Engineer: Which surface of the target does the binder cover?

Analyst: A mostly helical patch, bordered by strands and loops, on a Lactobacillales protein with a PadR transcription regulator N-terminal domain. Structures and outcomes here are computed rather than measured, with each effect taken from comparing modelled interfaces.

Engineer: The target sequence is: MNNSQLLKGTLEGCVLAILNTKEVYGYELVYLLRQKGFNQVVGGTIYPLLQKLERQGCVTSIKRPSEDGPDRKYYTLTAKGQQQLAQFDKEWQTLTTIVADLLHTNQEEQE

The binder, a 65-residue minibinder, starts as: DEDDESEETIEETVEEAADDHSGSIARAKREGPEAFRAAVEQVAEFLGPDLYERFAEVQRRRFLQ

Predicted starting complex, target first:
């Protein structure tokens, strides 16, 4: 089954988690996600995700000079983004518990 | 049906990627036209096939005008 919608939702939470720890620009974020194991993530997925999160108020950006080119957009998490990350964390814990229960059929004998 | 602002998002994505990689591309341009083309192609491949040609076109406009 193709789970591209599930992957997008999971990537959004992972992006918020990275931004909760440090300020990054788009290229750097793709690199960090690949380092964590998202080997097939491309910039065409991550840049629009950051821009969507900015439009939603979950992240904010600051343009900073690069050494020999135009300014880069560096992204940080807003208070709304921190709330969204916390909500994702709760939903992820709930989801993984449900999936684990369904995958362990013998545990339902007590019912 | 969730593509109501995809046209503007595509343009923003291409421009932001161009900014993020502008230093490396400008350096390649100073090294020569083959290095410039290779650098643009590397970033275009990094962005993925959906945005490849859009990025390449923006870079040609930025650096060859």
């Amino acid at each position: 089954m193709n789970n591209s919608q599930l992957l997008k939702g999971t990537l959004e939470g992972c992006v918020l988690a990275i931004l909760n720890t440090k300020e990054v620009y788009g290229y750097e974020l793709v690199y960090l996600l690949r380092q964590k194991g998202f080997n097939q993530v491309v910039g065409g997925t991550i840049y629009p995700l950051l821009q969507k999160l900015e439009r939603q108020g979950c992240v904010t950006s600051i343009k900073r000079p690069s050494e020999d080119g135009p300014d880069r957009k560096y992204y940080t998490l807003t208070a709304k983004g921190q709330q969204q990350l916390a909500q994702f964390d709760k939903e992820w814990q709930t989801l993984t518990t449900i999936v684990a229960d369904l995958l362990h059929t013998n545990q339902e004998e007590q019912e | 049906d969730e593509d109501d602002e995809s046209e503007e998002t595509i343009e923003e994505t291409v421009e932001e990627a161009a900014d993020d990689h502008s230093g490396s591309i400008a350096r390649a341009k100073r090294e020569g036209p083959e290095a410039f083309r290779a650098a643009v192609e590397q970033v275009a491949e990094f962005l993925g096939p959906d945005l490849y040609e859009r990025f390449a076109e923006v870079q040609r406009r930025r650096f060859l005008q």

Each trial mutates the template, meaning the best design so far. What does R62Q do, in binder helix 3?

Analyst: It ranks lower. R62 only grazes target P70, and with glutamine the binder has no reliable placement. So faint a contact does not explain the loss.

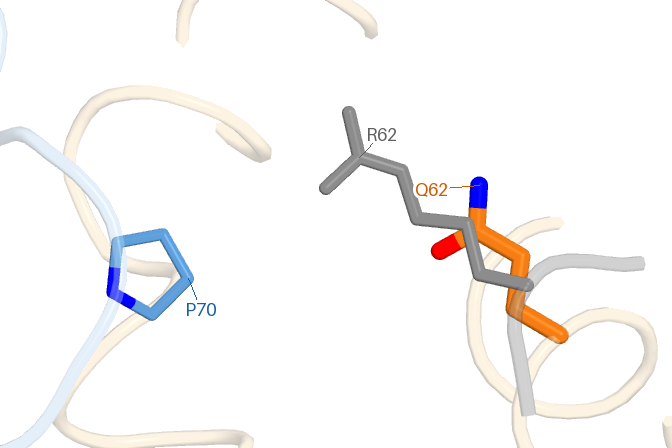
R62Q near target P70, with the old side chain gray, the new one orange and target residues blue. The close-ups each come from a single predicted structure, whose polar contacts are dashed; a bond that most other predictions lack is treated as absent in the text.

Engineer: What about S22P, in helix 1?

Analyst: The predicted effect is negative. S22 rests against P70 in a target loop, while the proline variant's position is uncertain. Proline lacks a backbone NH and may distort the helix.

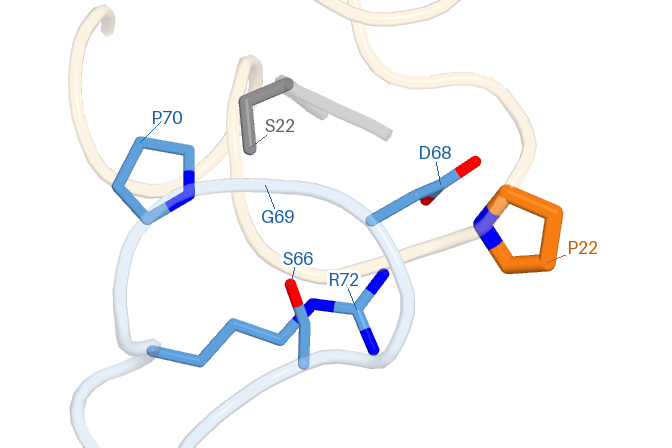
S22P, overlaid on the earlier pose, with target D68, P70 and R72.

Engineer: And A26Q, further along that helix?

Analyst: That ranks higher and becomes the template. Neither alanine nor glutamine touches the target consistently, so the contacts leave the gain unexplained.

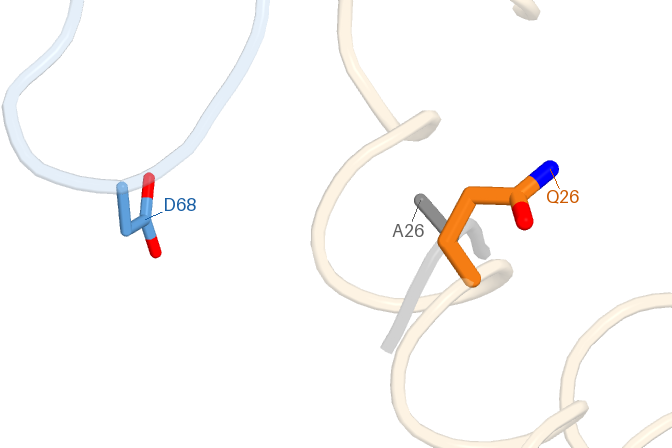
A26Q with target D68.

Engineer: How does D20Y+R27Q fare, both in helix 1?

Analyst: It is predicted to be severely damaging. Binder D20 lies against target Y25 and Y47. It hydrogen-bonds to Y47 and the backbone of target Y27, and its own backbone bonds to target R72. Binder R27 just brushes target D68. The variant has no dependable pose. Losing the aspartate's network is the likelier cause, though this pair cannot separate the mutations.

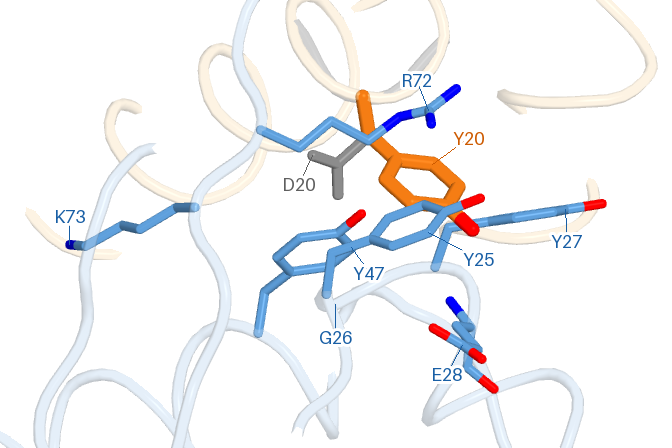
D20Y, overlaid on the earlier pose, with target Y25, Y27, Y47 and R72.

Engineer: What happens with E16M, in helix 1?

Analyst: It ranks worse. E16 touches target Y47, K73 and Y75 and hydrogen-bonds to Q51 and Y75. Methionine cannot replace those bonds, which may be why, in this template, the binder's placement becomes uncertain.

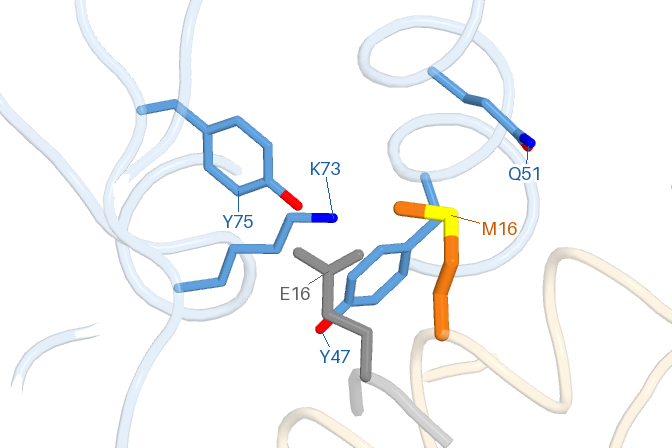
E16M with target Y47, Q51, K73 and Y75.

Engineer: And V43I, in binder helix 2?

Analyst: It ranks far lower, without a convincing pose. Binder V43 has no lasting target contact. The extra methyl group might disturb the binder's own packing, but the interface offers no explanation.

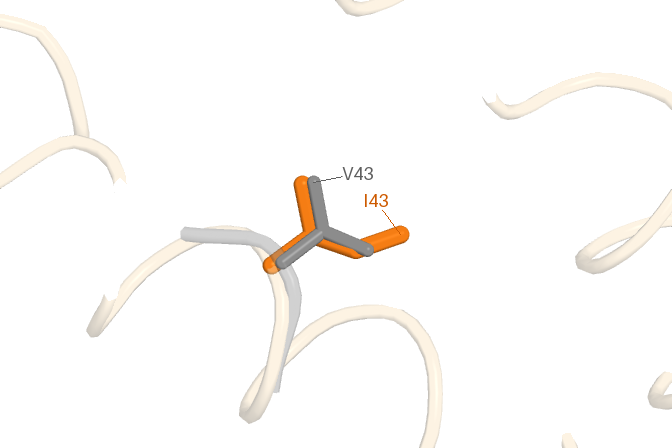
V43I, overlaid on the earlier pose, with no target residue close enough to draw.

Engineer: What does D20E do?

Analyst: The predicted effect is negative, and the binder finds no settled position. Glutamate keeps the charge but adds a methylene, probably carrying the carboxylate beyond where it can bond to target Y47 and the Y27 backbone.

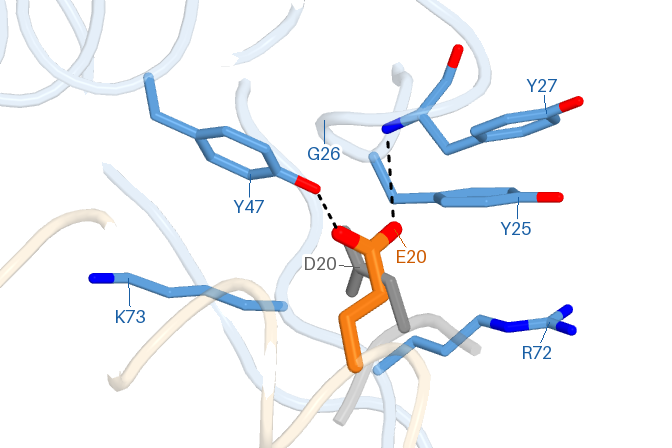
D20E with target Y25, Y27, Y47 and R72.

Engineer: And D20H?

Analyst: It ranks much worse, again with no reliable pose. Histidine replaces a compact, charged hydrogen-bond acceptor with a larger, mostly neutral ring. With the tyrosine and glutamate variants, this suggests the site suits both the length and the charge of aspartate.

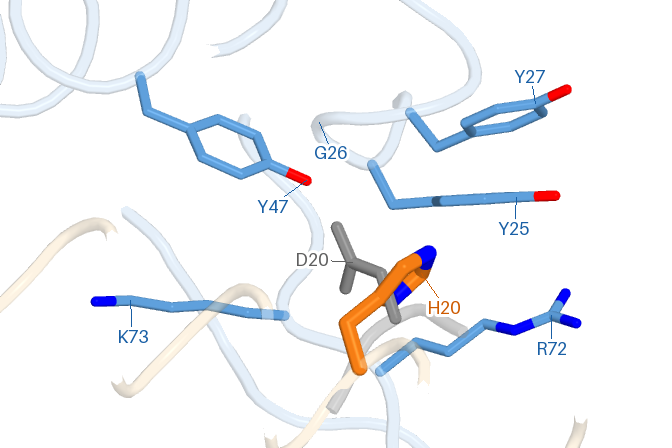
D20H with target Y25, G26, Y27 and Y47.

Engineer: Next door, what about H21F?

Analyst: On this template it is predicted to be strongly damaging. H21 leans on target Y27, and the variant cannot be placed with confidence. Phenylalanine could also lie against a tyrosine ring, so that contact does not account for the drop.

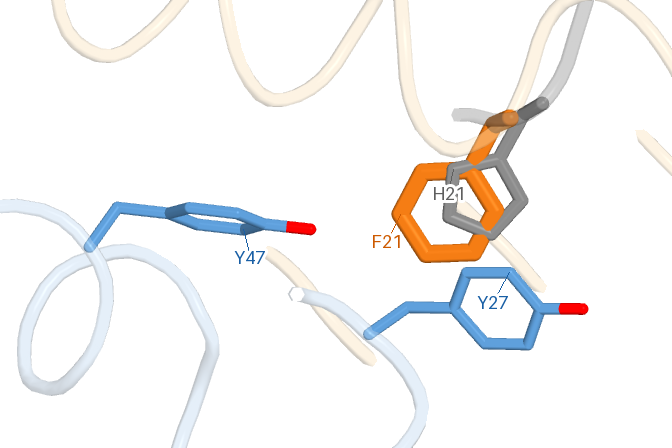
H21F with target Y27 and Y47.

Engineer: How does A17Q do, in helix 1?

Analyst: It ranks far worse. A17 sits against target Y47, and glutamine leaves the pose unresolved. A small nonpolar side chain presumably lets the helix approach that ring more comfortably than a long polar one.

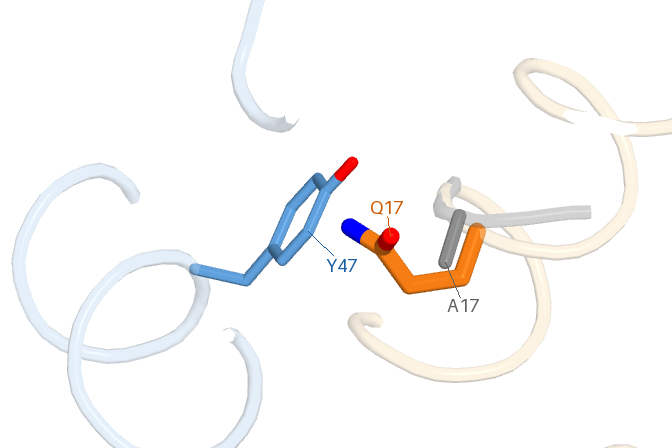
A17Q, overlaid on the earlier pose, with target Y47.

Engineer: What about the charge reversal E12K, in helix 1?

Analyst: It is predicted to be advantageous and is carried forward. E12 rests on target Q51, whereas lysine only skims it, and binder E16 loses its hydrogen bond to Q51. The contacts therefore do not explain the gain. Lysine might ease charge repulsion along this very acidic helix.

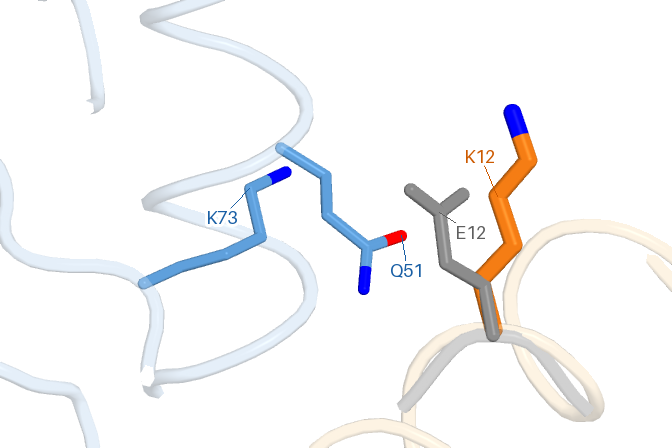
E12K with target Q51 and K73.

Engineer: And E16F+F46M, across helices 1 and 2?

Analyst: The pair ranks lower. Binder F16 still touches target Y47 and Y75 but gives up the K73 contact and the hydrogen bond to Y75. Binder M46 keeps the contacts with target Y27 and V30 and the backbone bond to G43, while trading its packing against G43 for Y47. The pose shifts, and binder T9 leaves target P48 while D20 stops resting against Y25 and Y47. That loosening may explain the result, but neither mutation can be singled out.

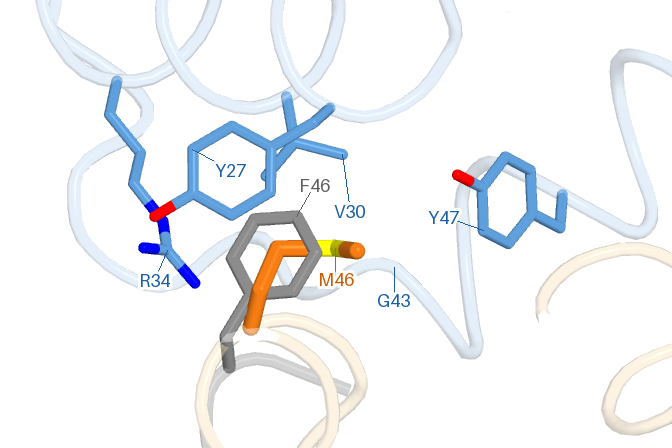
F46M with target Y27, V30, G43 and Y47.

Engineer: What does G48S do, in the loop after helix 2?

Analyst: Its predicted effect is strongly negative, with no trustworthy pose. Binder G48 hardly reaches target V42. Glycine allows backbone angles that other residues resist, so the turn may depend on it.

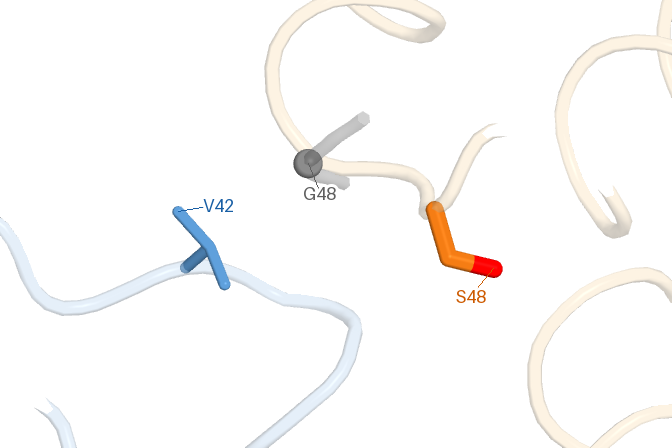
G48S, overlaid on the earlier pose, with target V42.

Engineer: How about A17W+L47H, in helices 1 and 2?

Analyst: That ranks worse. Tryptophan still contacts target Y47, as alanine does. Binder H47 keeps leucine's contact with target G43 and backbone bond to G44, but lies against G44 instead of Y47. Binder R27 gains a salt bridge to target D68. Crowding at position 17 or lost nonpolar cover of Y47 could each outweigh that.

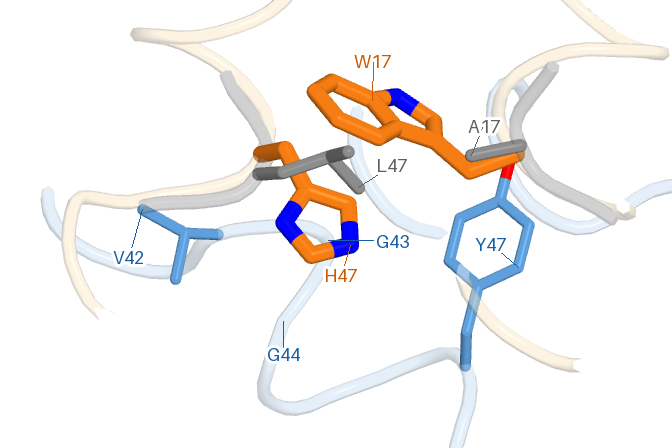
A17W+L47H with target V42, G43, G44 and Y47.

Engineer: And G48A?

Analyst: It ranks far lower. The faint contact with target V42 gives way to an uncertain pose. Since even a methyl group is costly, as serine is, the loop probably needs glycine's backbone freedom or its lack of bulk.

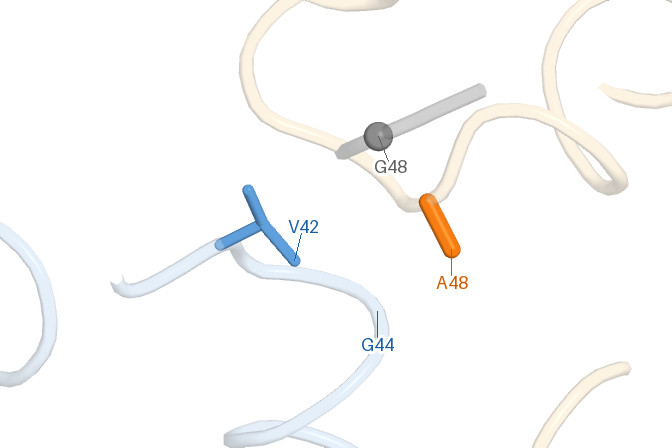
G48A, overlaid on the earlier pose, with target V42 and G44.

Engineer: What happens with E16M+H21F together?

Analyst: The pair ranks better and becomes the template. M16 lies against target Y47 and Q51, giving up glutamate's contacts with K73 and Y75. F21 meets target Y27, as histidine does. Binder T9 gains a backbone hydrogen bond to Q51, K12 settles against Q51, and F46 reaches Y47, while S22 leaves target P70.

Each mutation ranks lower alone, but on a template without E12K. They may depend on each other or on that lysine. Together they plausibly give better nonpolar cover of the target's tyrosines.

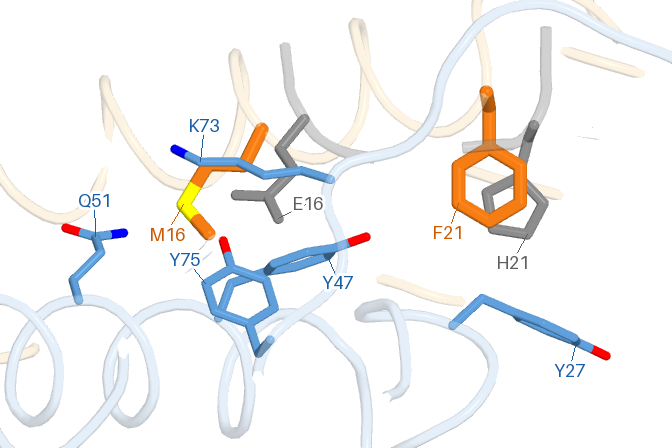
E16M+H21F with target Y27, Y47, Q51 and Y75.

Engineer: What about D1S+I25L, at the N-terminus and in helix 1?

Analyst: The predicted effect is positive, and both are kept. Neither position contacts the target steadily, before or after, yet binder D20 gains hydrogen bonds to the backbone of target G26 and Y27. The pair may seat the helix better indirectly, though neither mutation can take the credit alone.

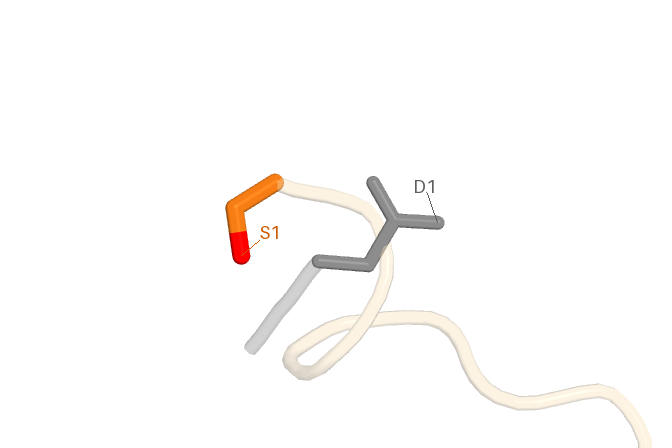
D1S, with no target residue close enough to draw.

Engineer: And T9Q+K12T, early in helix 1?

Analyst: It ranks lower. Q9 keeps threonine's contact with target P48 but loses the backbone bond to Q51, and the shorter T12 scarcely reaches Q51. Binder T13 also loses its hydrogen bond to Q51, and M16 leaves target L50. The pair appears to loosen this end of the helix.

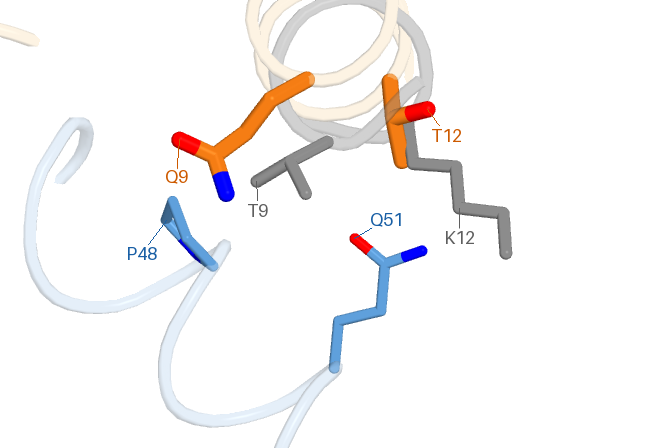
T9Q+K12T with target P48 and Q51.

Engineer: Which design is best overall?

Analyst: The one carrying D1S+E12K+E16M+H21F+I25L+A26Q. It ranks far higher than the start, with a confidently predicted interface.

Its sequence is: SEDDESEETIEKTVEMAADDFSGSLQRAKREGPEAFRAAVEQVAEFLGPDLYERFAEVQRRRFLQ

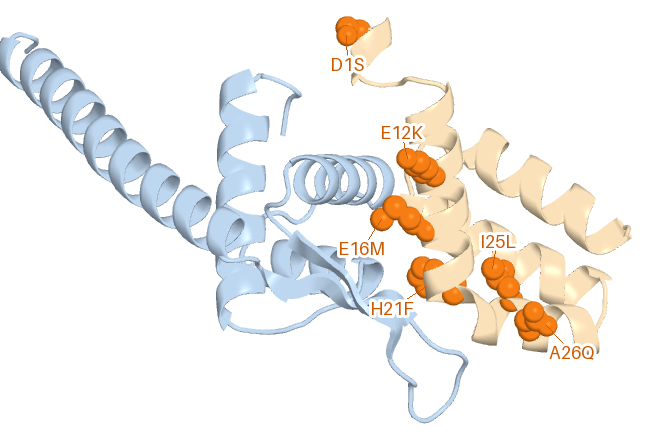
The final complex, with the target pale blue, the binder pale orange and side chains that differ from the start as orange spheres.

Engineer: So what does this target want from a binder?

Analyst: The predictions favor surrounding target Y47 with nonpolar side chains, here binder M16, a small A17, F46 and L47. Beside them, they favor aspartate at position 20, hydrogen-bonded to Y47 and the backbone of target G26 and Y27. Binder F21 and F46 supply rings against target Y27, although M16 and F21 are favored only as a pair, with K12 present.

Binder T9, K12 and T13 hold the region around target P48 and Q51 through packing and hydrogen bonds. The backbones of binder F46 and L47 bond to target G43 and G44, with glycine favored just after, at binder position 48. At the edges, binder D4 forms a salt bridge with target K8, and binder R27 bonds to the backbone of D68.

The predictions argue against replacing binder D20 or G48, enlarging A17 or V43, placing proline at 22, and swapping R62 for glutamine. Positions with little target contact still matter, and a mutation's predicted effect can reverse when its neighbors change.